Reading the interface between a nanobody and ribosomal protein bS16

The nanobody covers a stretch of bacterial small ribosomal subunit protein bS16 where strands, loops and a helix meet, a surface that mixes positively charged side chains with hydrophobic ones. Every structure and outcome here comes from computer modelling, and none has been tested in the laboratory.

Target sequence: MAVHLRLARTGRHKRPMYRVVAADSRKARDGRFLEILGIFDPLKEAGVPELKQERVLNWLRHGAQPTVTVRTLLRRAGVWKQFEAEKAAQKKASAKS

Starting nanobody: QVQLQESGGGLVQPGGSLRLSCAASGRDFSDYPMSWFRQAPGKEREFVAVAFPKGGSKFYADSVQGRFTVSRDDAKNTVYLQMNSLKPEDTAVYYCAISRDDPDESDVDYWGQGTQVTVSS

Predicted starting complex, target first:
Amino acid sequence: MAVHLRLARTGRHKRPMYRVVAADSRKARDGRFLEILGIFDPLKEAGVPELKQERVLNWLRHGAQPTVTVRTLLRRAGVWKQFEAEKAAQKKASAKS
Amino acid sequence: QVQLQESGGGLVQPGGSLRLSCAASGRDFSDYPMSWFRQAPGKEREFVAVAFPKGGSKFYADSVQGRFTVSRDDAKNTVYLQMNSLKPEDTAVYYCAISRDDPDESDVDYWGQGTQVTVSS
Repeated sequence: MAVHLRLARTGRHKRPMYRVVAADSRKARDGRFLEILGIFDPLKEAGVPELKQERVLNWLRHGAQPTVTVRTLLRRAGVWKQFEAEKAAQKKASAKS
Repeated sequence: QVQLQESGGGLVQPGGSLRLSCAASGRDFSDYPMSWFRQAPGKEREFVAVAFPKGGSKFYADSVQGRFTVSRDDAKNTVYLQMNSLKPEDTAVYYCAISRDDPDESDVDYWGQGTQVTVSS
């Protein structure tokens, strides 16, 4: 199962807001998702989302692929930097064993 | 019926500037993300920029950050791409796109026909 981290539109038609969700890539357009990971309000300052950081990291560790927009949101929230640091530390640990 | 029409492409020298426009017709898209993609010869189409509605957040691919600015005029149902400090690597067909949710290529509902941008000495 290929999982993407993506935006899913919510809110009212004059005030669109977005959820950051984990979704099966084969079902992305039918509105179903596996988990809600956060809220992104595009009108809020700096465009920094509210994220469930450990849930996002767990999906990333299991190979979930963020869309370009979501990856940028993860960078803005500091989550992408954390994931890259964990990945680098894991690679060093494996090379020593 | 929905149509997206890009304009403003052309030949420009490295370091130059161009402004692309994309007029949408057939529906009001003022509540939808409007985005730009590009495709260079022999490469996959890639995301360039998106403007979220109502003066909302703007996102850019790393390769164009700081050089390109996306904007929109909702009264004209139009999105723009100001391209500064152009490089030969920016040579591509540029496409306007509208999506409901994520401005990821797989979720685009409407594509424009494309406009050629060529950056060459």

Residues are numbered sequentially along each chain, without an antibody numbering scheme. All swaps are in the nanobody, mostly in its binding loops, CDR1 to CDR3. Each variant is built on and compared with the reference, the best design up to that point.

1. What happens when the starting design receives Lys54→Phe and Lys58→Thr in CDR2? Lys54 only grazes target Lys14 and Leu43, and the Lys58 backbone hydrogen-bonds to target Arg76. The variant is predicted to bind more tightly and becomes the reference. Phe54 rests against target Lys14 and Pro16, Thr58 keeps the backbone bond, and binder Asp31 and Asp62 gain salt bridges to target Arg9 and Arg71. The added packing and the removal of positive charge near a basic surface may both help.

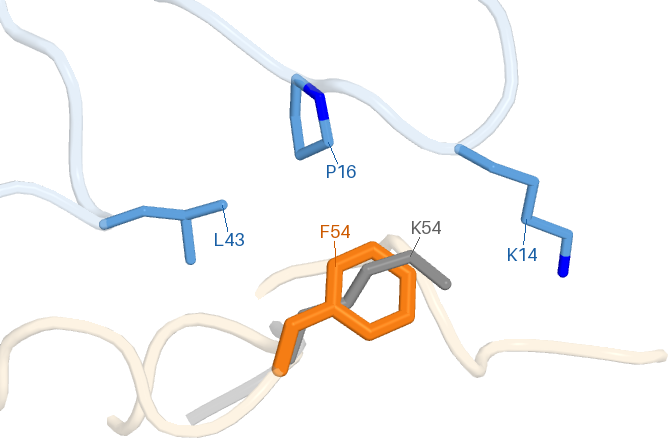
Lys54→Phe beside target Lys14, Pro16 and Leu43, with the old side chain gray, the new one orange and target residues blue. Dashes in these pictures mark polar contacts in a single prediction; the text counts only contacts that most of the models share.

2. How does the reference respond to Asp28→Thr and Pro33→Asn in CDR1, with Ser57→Leu? Asp28 forms a salt bridge with target Lys14, Pro33 brushes Tyr18, and Ser57 hydrogen-bonds to the Pro42 backbone. Predicted binding is about unchanged, so the reference stays. Asn33 hydrogen-bonds to target Tyr18, and Leu57 lies against Phe40 and Pro42 while keeping the bond between backbones. CDR1 loses contacts with target Lys14, which may cancel these additions.

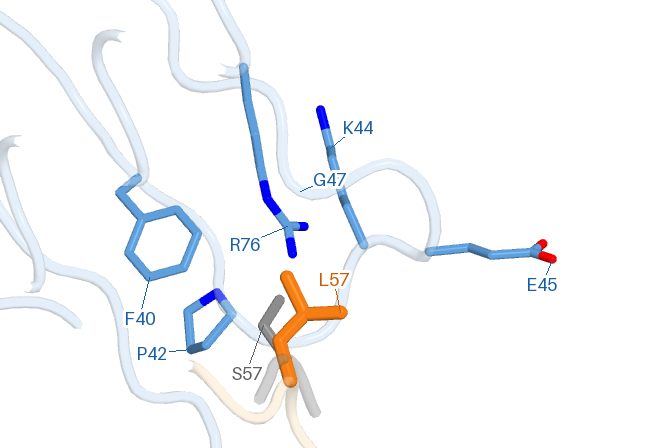
Ser57→Leu near target Phe40, Pro42 and Gly47.

3. What comes of Pro53→Trp in CDR2 and Asp102→Glu in CDR3? Pro53 skims target Pro16 and Leu43. Asp102 sits against target Arg6, Leu7 and Thr67, hydrogen-bonding to Thr67 and the Leu7 backbone. The result is a large predicted loss. Trp53 reaches target Pro16, Tyr18, Pro42 and Leu43, but its neighbors Phe52 and Phe54 each lose some packing. Glu102 bonds to target Thr67 and Thr69 but no longer to Leu7. Either the bulky ring or the longer acid could disturb the fit.

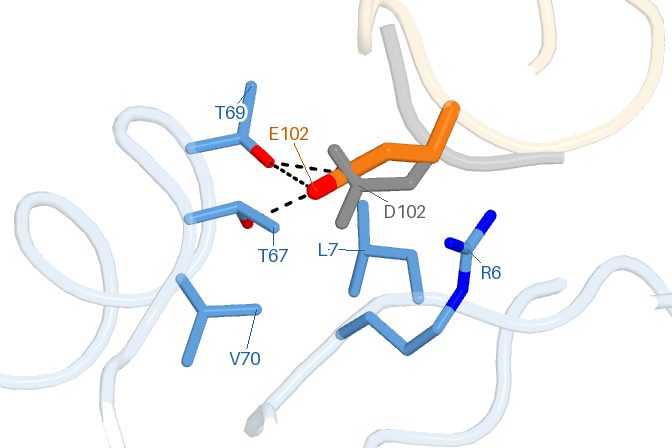
Asp102→Glu among target Arg6, Leu7, Thr67 and Thr69.

4. What about Ser30→Tyr, Phe52→Ile and Asp102→Thr? Ser30 hydrogen-bonds to target Lys14, Phe52 spans Leu7, Tyr18, Phe40, Pro42 and Thr69, and Asp102 links Leu7 and Thr67. The swaps are predicted to destabilize the complex severely. Tyr30 leans on target Lys14, Ile52 retains only Pro42, and Thr102 holds Leu7 but lets go of Thr67. Binder Asp31 also loses its bonds to target Arg9, so the cost may be spread across the loops.

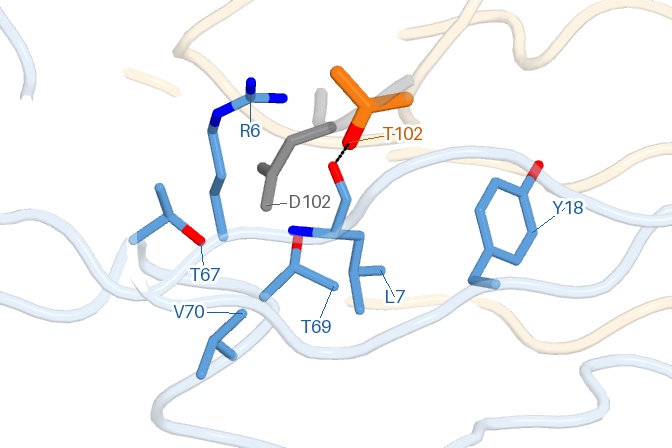
Asp102→Thr beside target Arg6, Leu7 and Thr67.

5. Where do Asp28→Glu, Phe52→Leu and Pro53→Ile lead? Asp28 pairs with target Lys14, Phe52 covers the patch around Tyr18 and Phe40, and Pro53 hardly reaches Pro16 and Leu43. Predicted binding stays about level, and the reference is kept. Glu28 finds no lasting partner and Leu52 touches only target Tyr18, but Ile53 settles against Pro16, Pro42 and Leu43. Packing at position 53 may make up for what position 52 gives away.

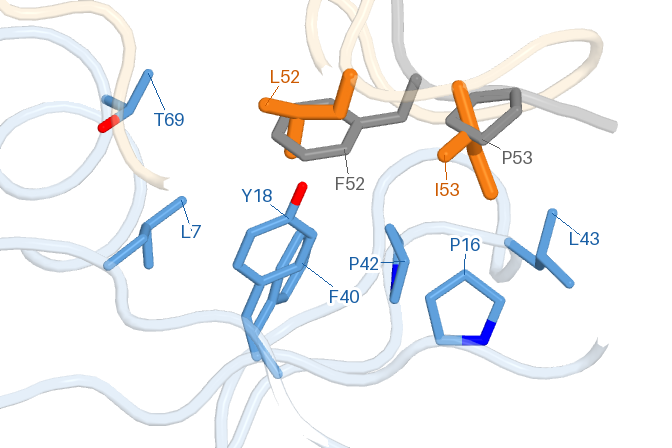
Phe52→Leu and Pro53→Ile near target Pro16, Tyr18, Phe40, Pro42 and Leu43.

6. How do Asp31→Gln and Ser57→His fare? Asp31 bonds to target Arg9 through both charge and backbone and also contacts Lys14, while Ser57 bonds to Pro42. This variant is a poorer predicted binder. Gln31 keeps the backbone bond but loses the salt bridge and turns to target His13. His57 adds hydrogen bonds to the backbone of target Lys44 and Gly47. These may not repay the loss of CDR1's charge pairs with Arg9 and Lys14.

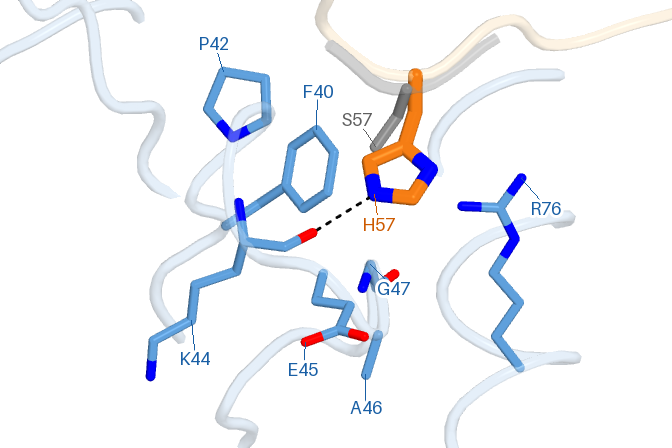
Ser57→His beside target Pro42, Lys44 and Gly47.

7. What follows from Phe54→Tyr and Asp101→Val? Phe54 lies on target Lys14 and Pro16, while Asp101 touches Ala8 and hydrogen-bonds to the Arg9 backbone. The variant is predicted to bind much more weakly. Tyr54 keeps the same partners, whereas Val101 only skirts the target strand. Valine's inability to accept a side-chain hydrogen bond is a likely cause, although CDR1 also loses contacts with target Lys14.

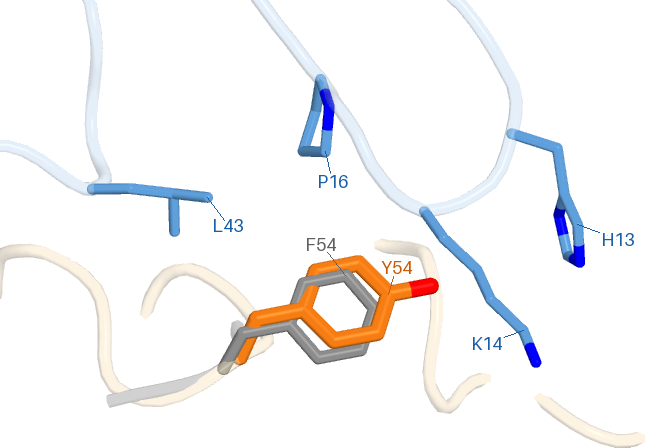
Phe54→Tyr near target His13, Lys14 and Pro16.

8. What is the effect of Ser57→Asn, Arg100→Tyr and Asp102→Leu? Ser57 bonds to target Pro42, Arg100 lies against Arg9 despite their like charges, and Asp102 bonds to Leu7 and Thr67. A large predicted loss follows. Asn57 adds hydrogen bonds to target Lys44 and Arg76, and Tyr100 keeps the Arg9 contact without the repulsion. Leu102, however, touches only target Arg6, and its missing hydrogen bonds plausibly outweigh those additions.

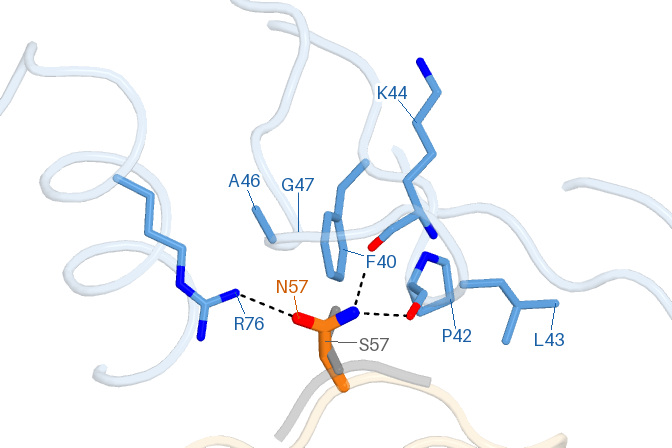
Ser57→Asn near target Pro42, Lys44 and Arg76.

9. How does the complex take Phe54→Asp, Asp102→Ile and Ser106→Trp? Phe54 covers target Lys14 and Pro16, Asp102 ties Leu7 to Thr67, and Ser106 is at the fringe of Arg6. The combination is predicted to destabilize it. Asp54 loses the ring's packing and Ile102 meets only target Arg6, while neighboring CDR3 residues slip off Arg9, Ala8 and Thr69. Trp106 reaches target His4 and Thr67, apparently too little to compensate.

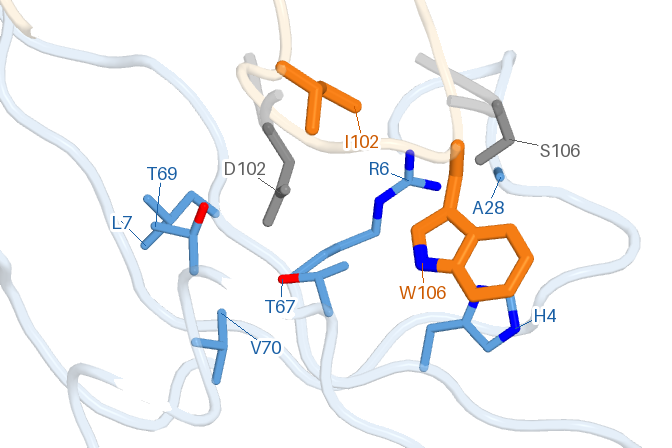
Asp102→Ile and Ser106→Trp near target His4, Arg6, Leu7 and Thr67.

10. What do Asp28→Thr and Ser57→Gly do together? Asp28 pairs with target Lys14, and Ser57 bonds to Pro42 through both backbone and side chain. Binding is predicted to be weaker. Neither new residue keeps a stable contact. Since Asp28→Thr also appears in the neutral variant 2, suspicion falls on glycine, whose flexibility may loosen the backbone pairing, though that earlier variant has Asn33 and Leu57 to help it.

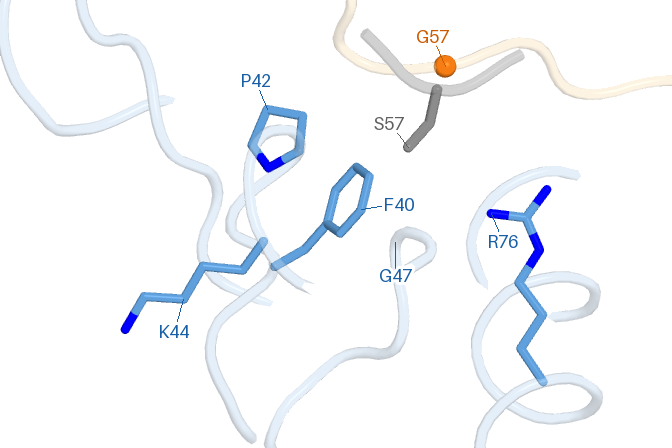
Ser57→Gly beside target Phe40 and Pro42.

11. What results from Ser30→Gly, Phe54→Leu and Phe59→Leu? Ser30 bonds to target Lys14, and Phe54 lies on Lys14 and Pro16. Phe59 stretches from target Phe40 across the helix residues Thr69, Thr72, Leu73 and Arg76. The outcome is a predicted loss. Gly30 loses its bond, Leu54 misses target Pro16, and Leu59 falls short of Phe40 and Arg76. Leucine is hydrophobic too, but it seems to cover less of these surfaces than a flat ring does.

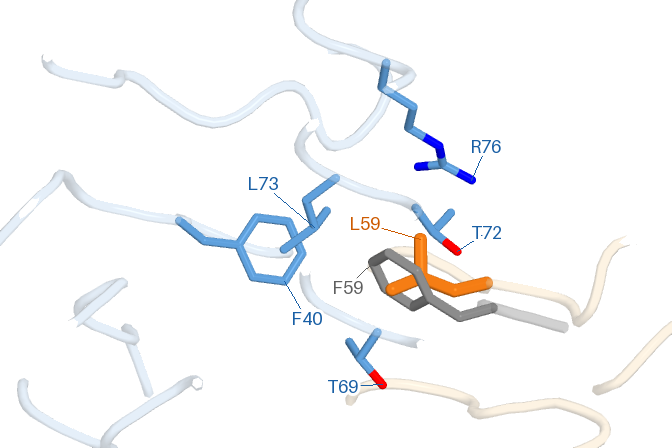
Phe59→Leu against target Phe40, Thr69, Thr72, Leu73 and Arg76.

12. How do Val50→Asn, Asp102→Asn and Asp107→Gln compare with the reference? Val50 grazes target Thr69, Asp102 bonds to Leu7 and Thr67, and Asp107 forms a salt bridge with Arg6. They make a poorer predicted binder. Asn102 preserves the hydrogen bonds, but Gln107 loses the salt bridge and Asn50 has no regular partner. Removing negative charge around target Arg6 is a reasonable explanation, though the swaps cannot be judged separately.

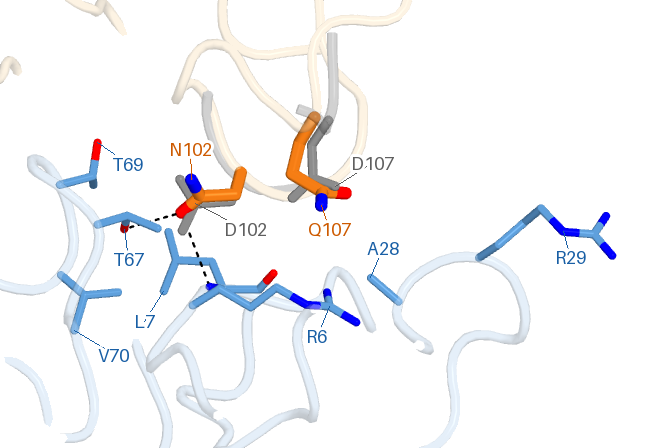
Asp102→Asn and Asp107→Gln near target Arg6, Leu7 and Thr67.

13. What happens with Thr58→Val and Asp102→Ile? The Thr58 backbone bonds to target Arg76, and Asp102 bonds to Leu7 and Thr67. The variant is predicted to bind more weakly. Val58 scarcely meets target Arg76 and Ile102 touches only Leu7. Binder Asp101, Pro103 and Asp104 lose packing too, much as in variant 9, suggesting that the aspartate helps seat the surrounding loop.

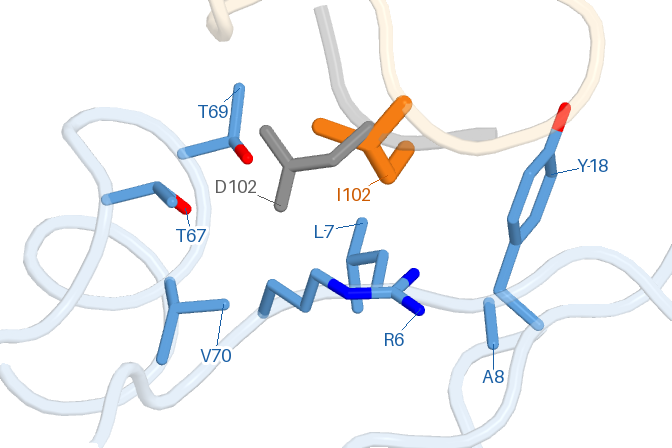
Asp102→Ile among target Arg6, Leu7, Ala8, Thr67 and Thr69.

14. What do Phe54→Met, Asp102→Trp and Ser106→Ala bring? Phe54 rests on target Lys14 and Pro16, Asp102 sits between Leu7 and Thr67, and Ser106 brushes Arg6. They are predicted to destabilize the complex greatly. Met54 keeps its partners and adds target Leu43, while Ala106 has none. Trp102 lies against target Arg6 and Arg29 instead, and binder Asp101 leaves Ala8 and Arg9. Binder Asp104 makes new hydrogen bonds, but the large ring probably displaces CDR3.

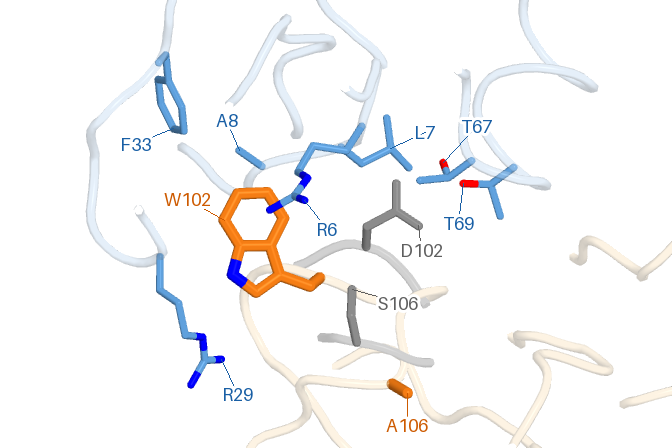
Asp102→Trp and Ser106→Ala near target Arg6, Leu7, Arg29 and Thr67.

15. How does Ser57→Leu behave alongside Thr58→Pro? Ser57 bonds to target Pro42, and the Thr58 backbone to Arg76. The pair gives a far poorer predicted binder. Pro58 keeps its bond, but Leu57 loses target Pro42 and only grazes Ala46 and Arg76. The same leucine packs well in variant 2, so proline's rigid backbone probably pulls its neighbor out of position.

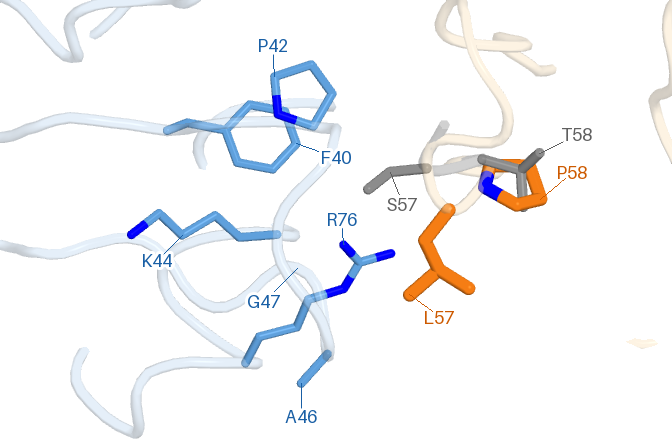
Ser57→Leu and Thr58→Pro near target Pro42, Ala46 and Arg76.

16. What is the result of Asp31→Pro and Phe59→Thr? Asp31 engages target Arg9 and Lys14, and Phe59 joins Phe40 to the helix. The predicted loss is large. Pro31 keeps the backbone bond to target Arg9 and touches His13, but has no charge to offer. Thr59 reaches only target Thr72. Losing a salt bridge and a broad hydrophobic contact at once probably explains the drop.

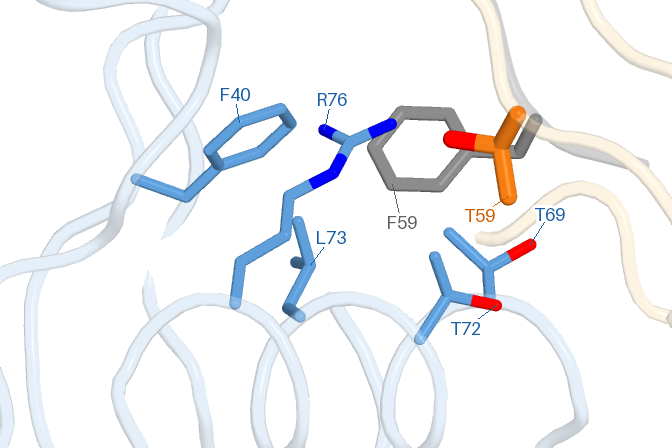
Phe59→Thr beside target Phe40, Thr69, Thr72, Leu73 and Arg76.

17. What about Asp31→Tyr, Phe59→Met and Asp104→Pro? Asp31 pairs with target Arg9, Phe59 lies across Phe40 and the helix, and Asp104 touches Thr67. Weaker binding is predicted. Tyr31 trades the salt bridge for packing on target His13 and Lys14, and Pro104 leaves Thr67. Met59 keeps all the ring's partners except target Arg76, so the lost acids may matter as much as the lost ring.

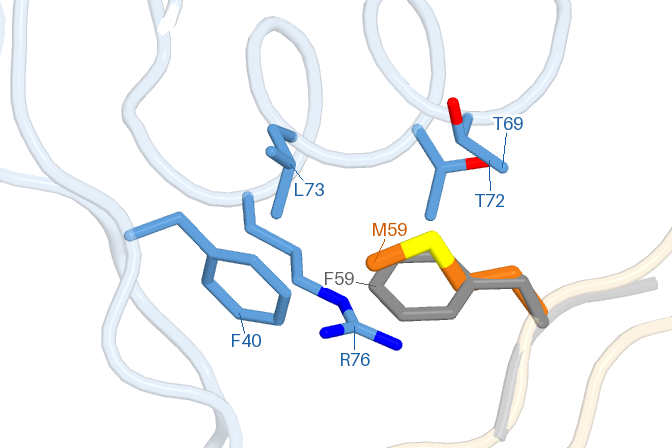
Phe59→Met against target Phe40, Thr69, Thr72, Leu73 and Arg76.

18. How do Gly56→Leu and Arg100→Asn turn out? Gly56 skims target Pro42 and Leu43, and Arg100 lies against the like-charged Arg9. The swaps are predicted to destabilize the complex. Leu56 gains contact with target Leu43, but binder Ser57 loses its backbone pairing with Pro42, and Asn100 hardly reaches Arg9. The CDR2 turn may need glycine's flexibility, or the packing of Arg100 may be worth more than its repulsion costs.

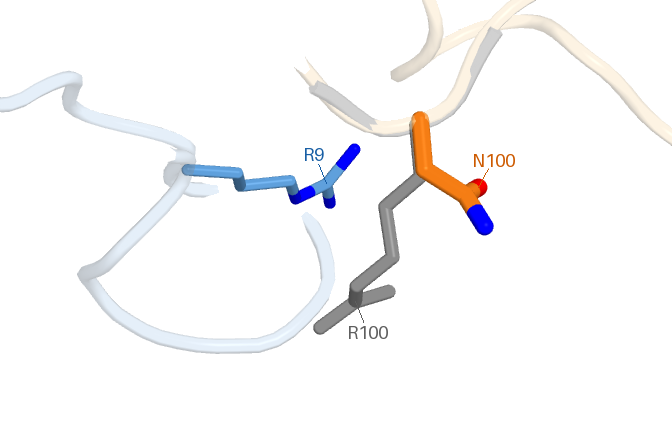
Arg100→Asn beside target Arg9.

19. What comes of Pro33→Asn, Ser57→Leu and Asp109→Leu? Pro33 brushes target Tyr18, Ser57 bonds to Pro42, and Asp109 in CDR3 has no lasting target contact. This is a predicted gain, and the variant becomes the reference. Asn33 hydrogen-bonds to target Tyr18, while Leu57 keeps the backbone pairing and nestles against Phe40, Pro42 and Gly47. These contacts probably help, but they do not explain the difference from variant 2, which shares both swaps. Leu109 stays off the target, and the retained Asp28 loses its salt bridge anyway.

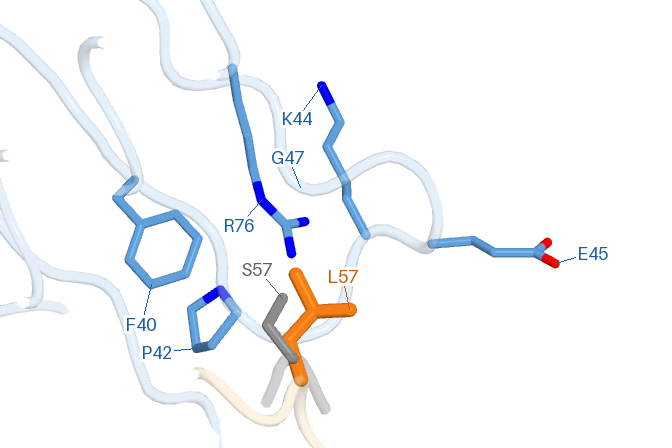
Ser57→Leu beside target Phe40, Pro42 and Gly47.

Variant 19 is the best design overall. It carries Lys54→Phe, Lys58→Thr, Pro33→Asn, Ser57→Leu and Asp109→Leu, is predicted to bind more tightly than the starting nanobody, and has a confidently modelled interface.

Final nanobody: QVQLQESGGGLVQPGGSLRLSCAASGRDFSDYNMSWFRQAPGKEREFVAVAFPFGGLTFYADSVQGRFTVSRDDAKNTVYLQMNSLKPEDTAVYYCAISRDDPDESDVLYWGQGTQVTVSS

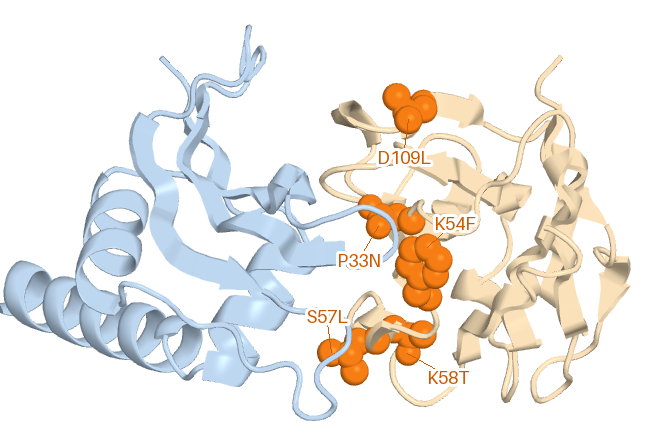
The whole final complex, with the target pale blue, the binder pale orange and side chains that differ from the start as orange spheres.

The predictions favor a binder that offers acids to this target's arginines and backbone. Binder Asp31, Asp62 and Asp107 pair with target Arg9, Arg75 and Arg6, while Asp101 and Asp102 hydrogen-bond to the strand at Arg9 and Leu7, with Asp102 also holding Thr67 and Thr69. Every variant that replaces Asp102 is a predicted loss, although each carries other swaps too. Contacts from CDR1 to the side chain of target Lys14 appear more dispensable.

On the hydrophobic surfaces, the predictions favor broad nonpolar side chains: Phe59 across target Phe40 and the helix, Phe54 on Lys14 and Pro16, and Phe52 over Tyr18 and Phe40, where leucine seems tolerable alongside Ile53. The best design adds Leu57 against target Pro42 and a small polar Asn33 facing Tyr18. The modelled results argue against hydrophobic residues at binder positions 101 and 102, removing the charge at 31, shrinking 59, and changes at 56 to 58 that break the backbone pairing with target Pro42.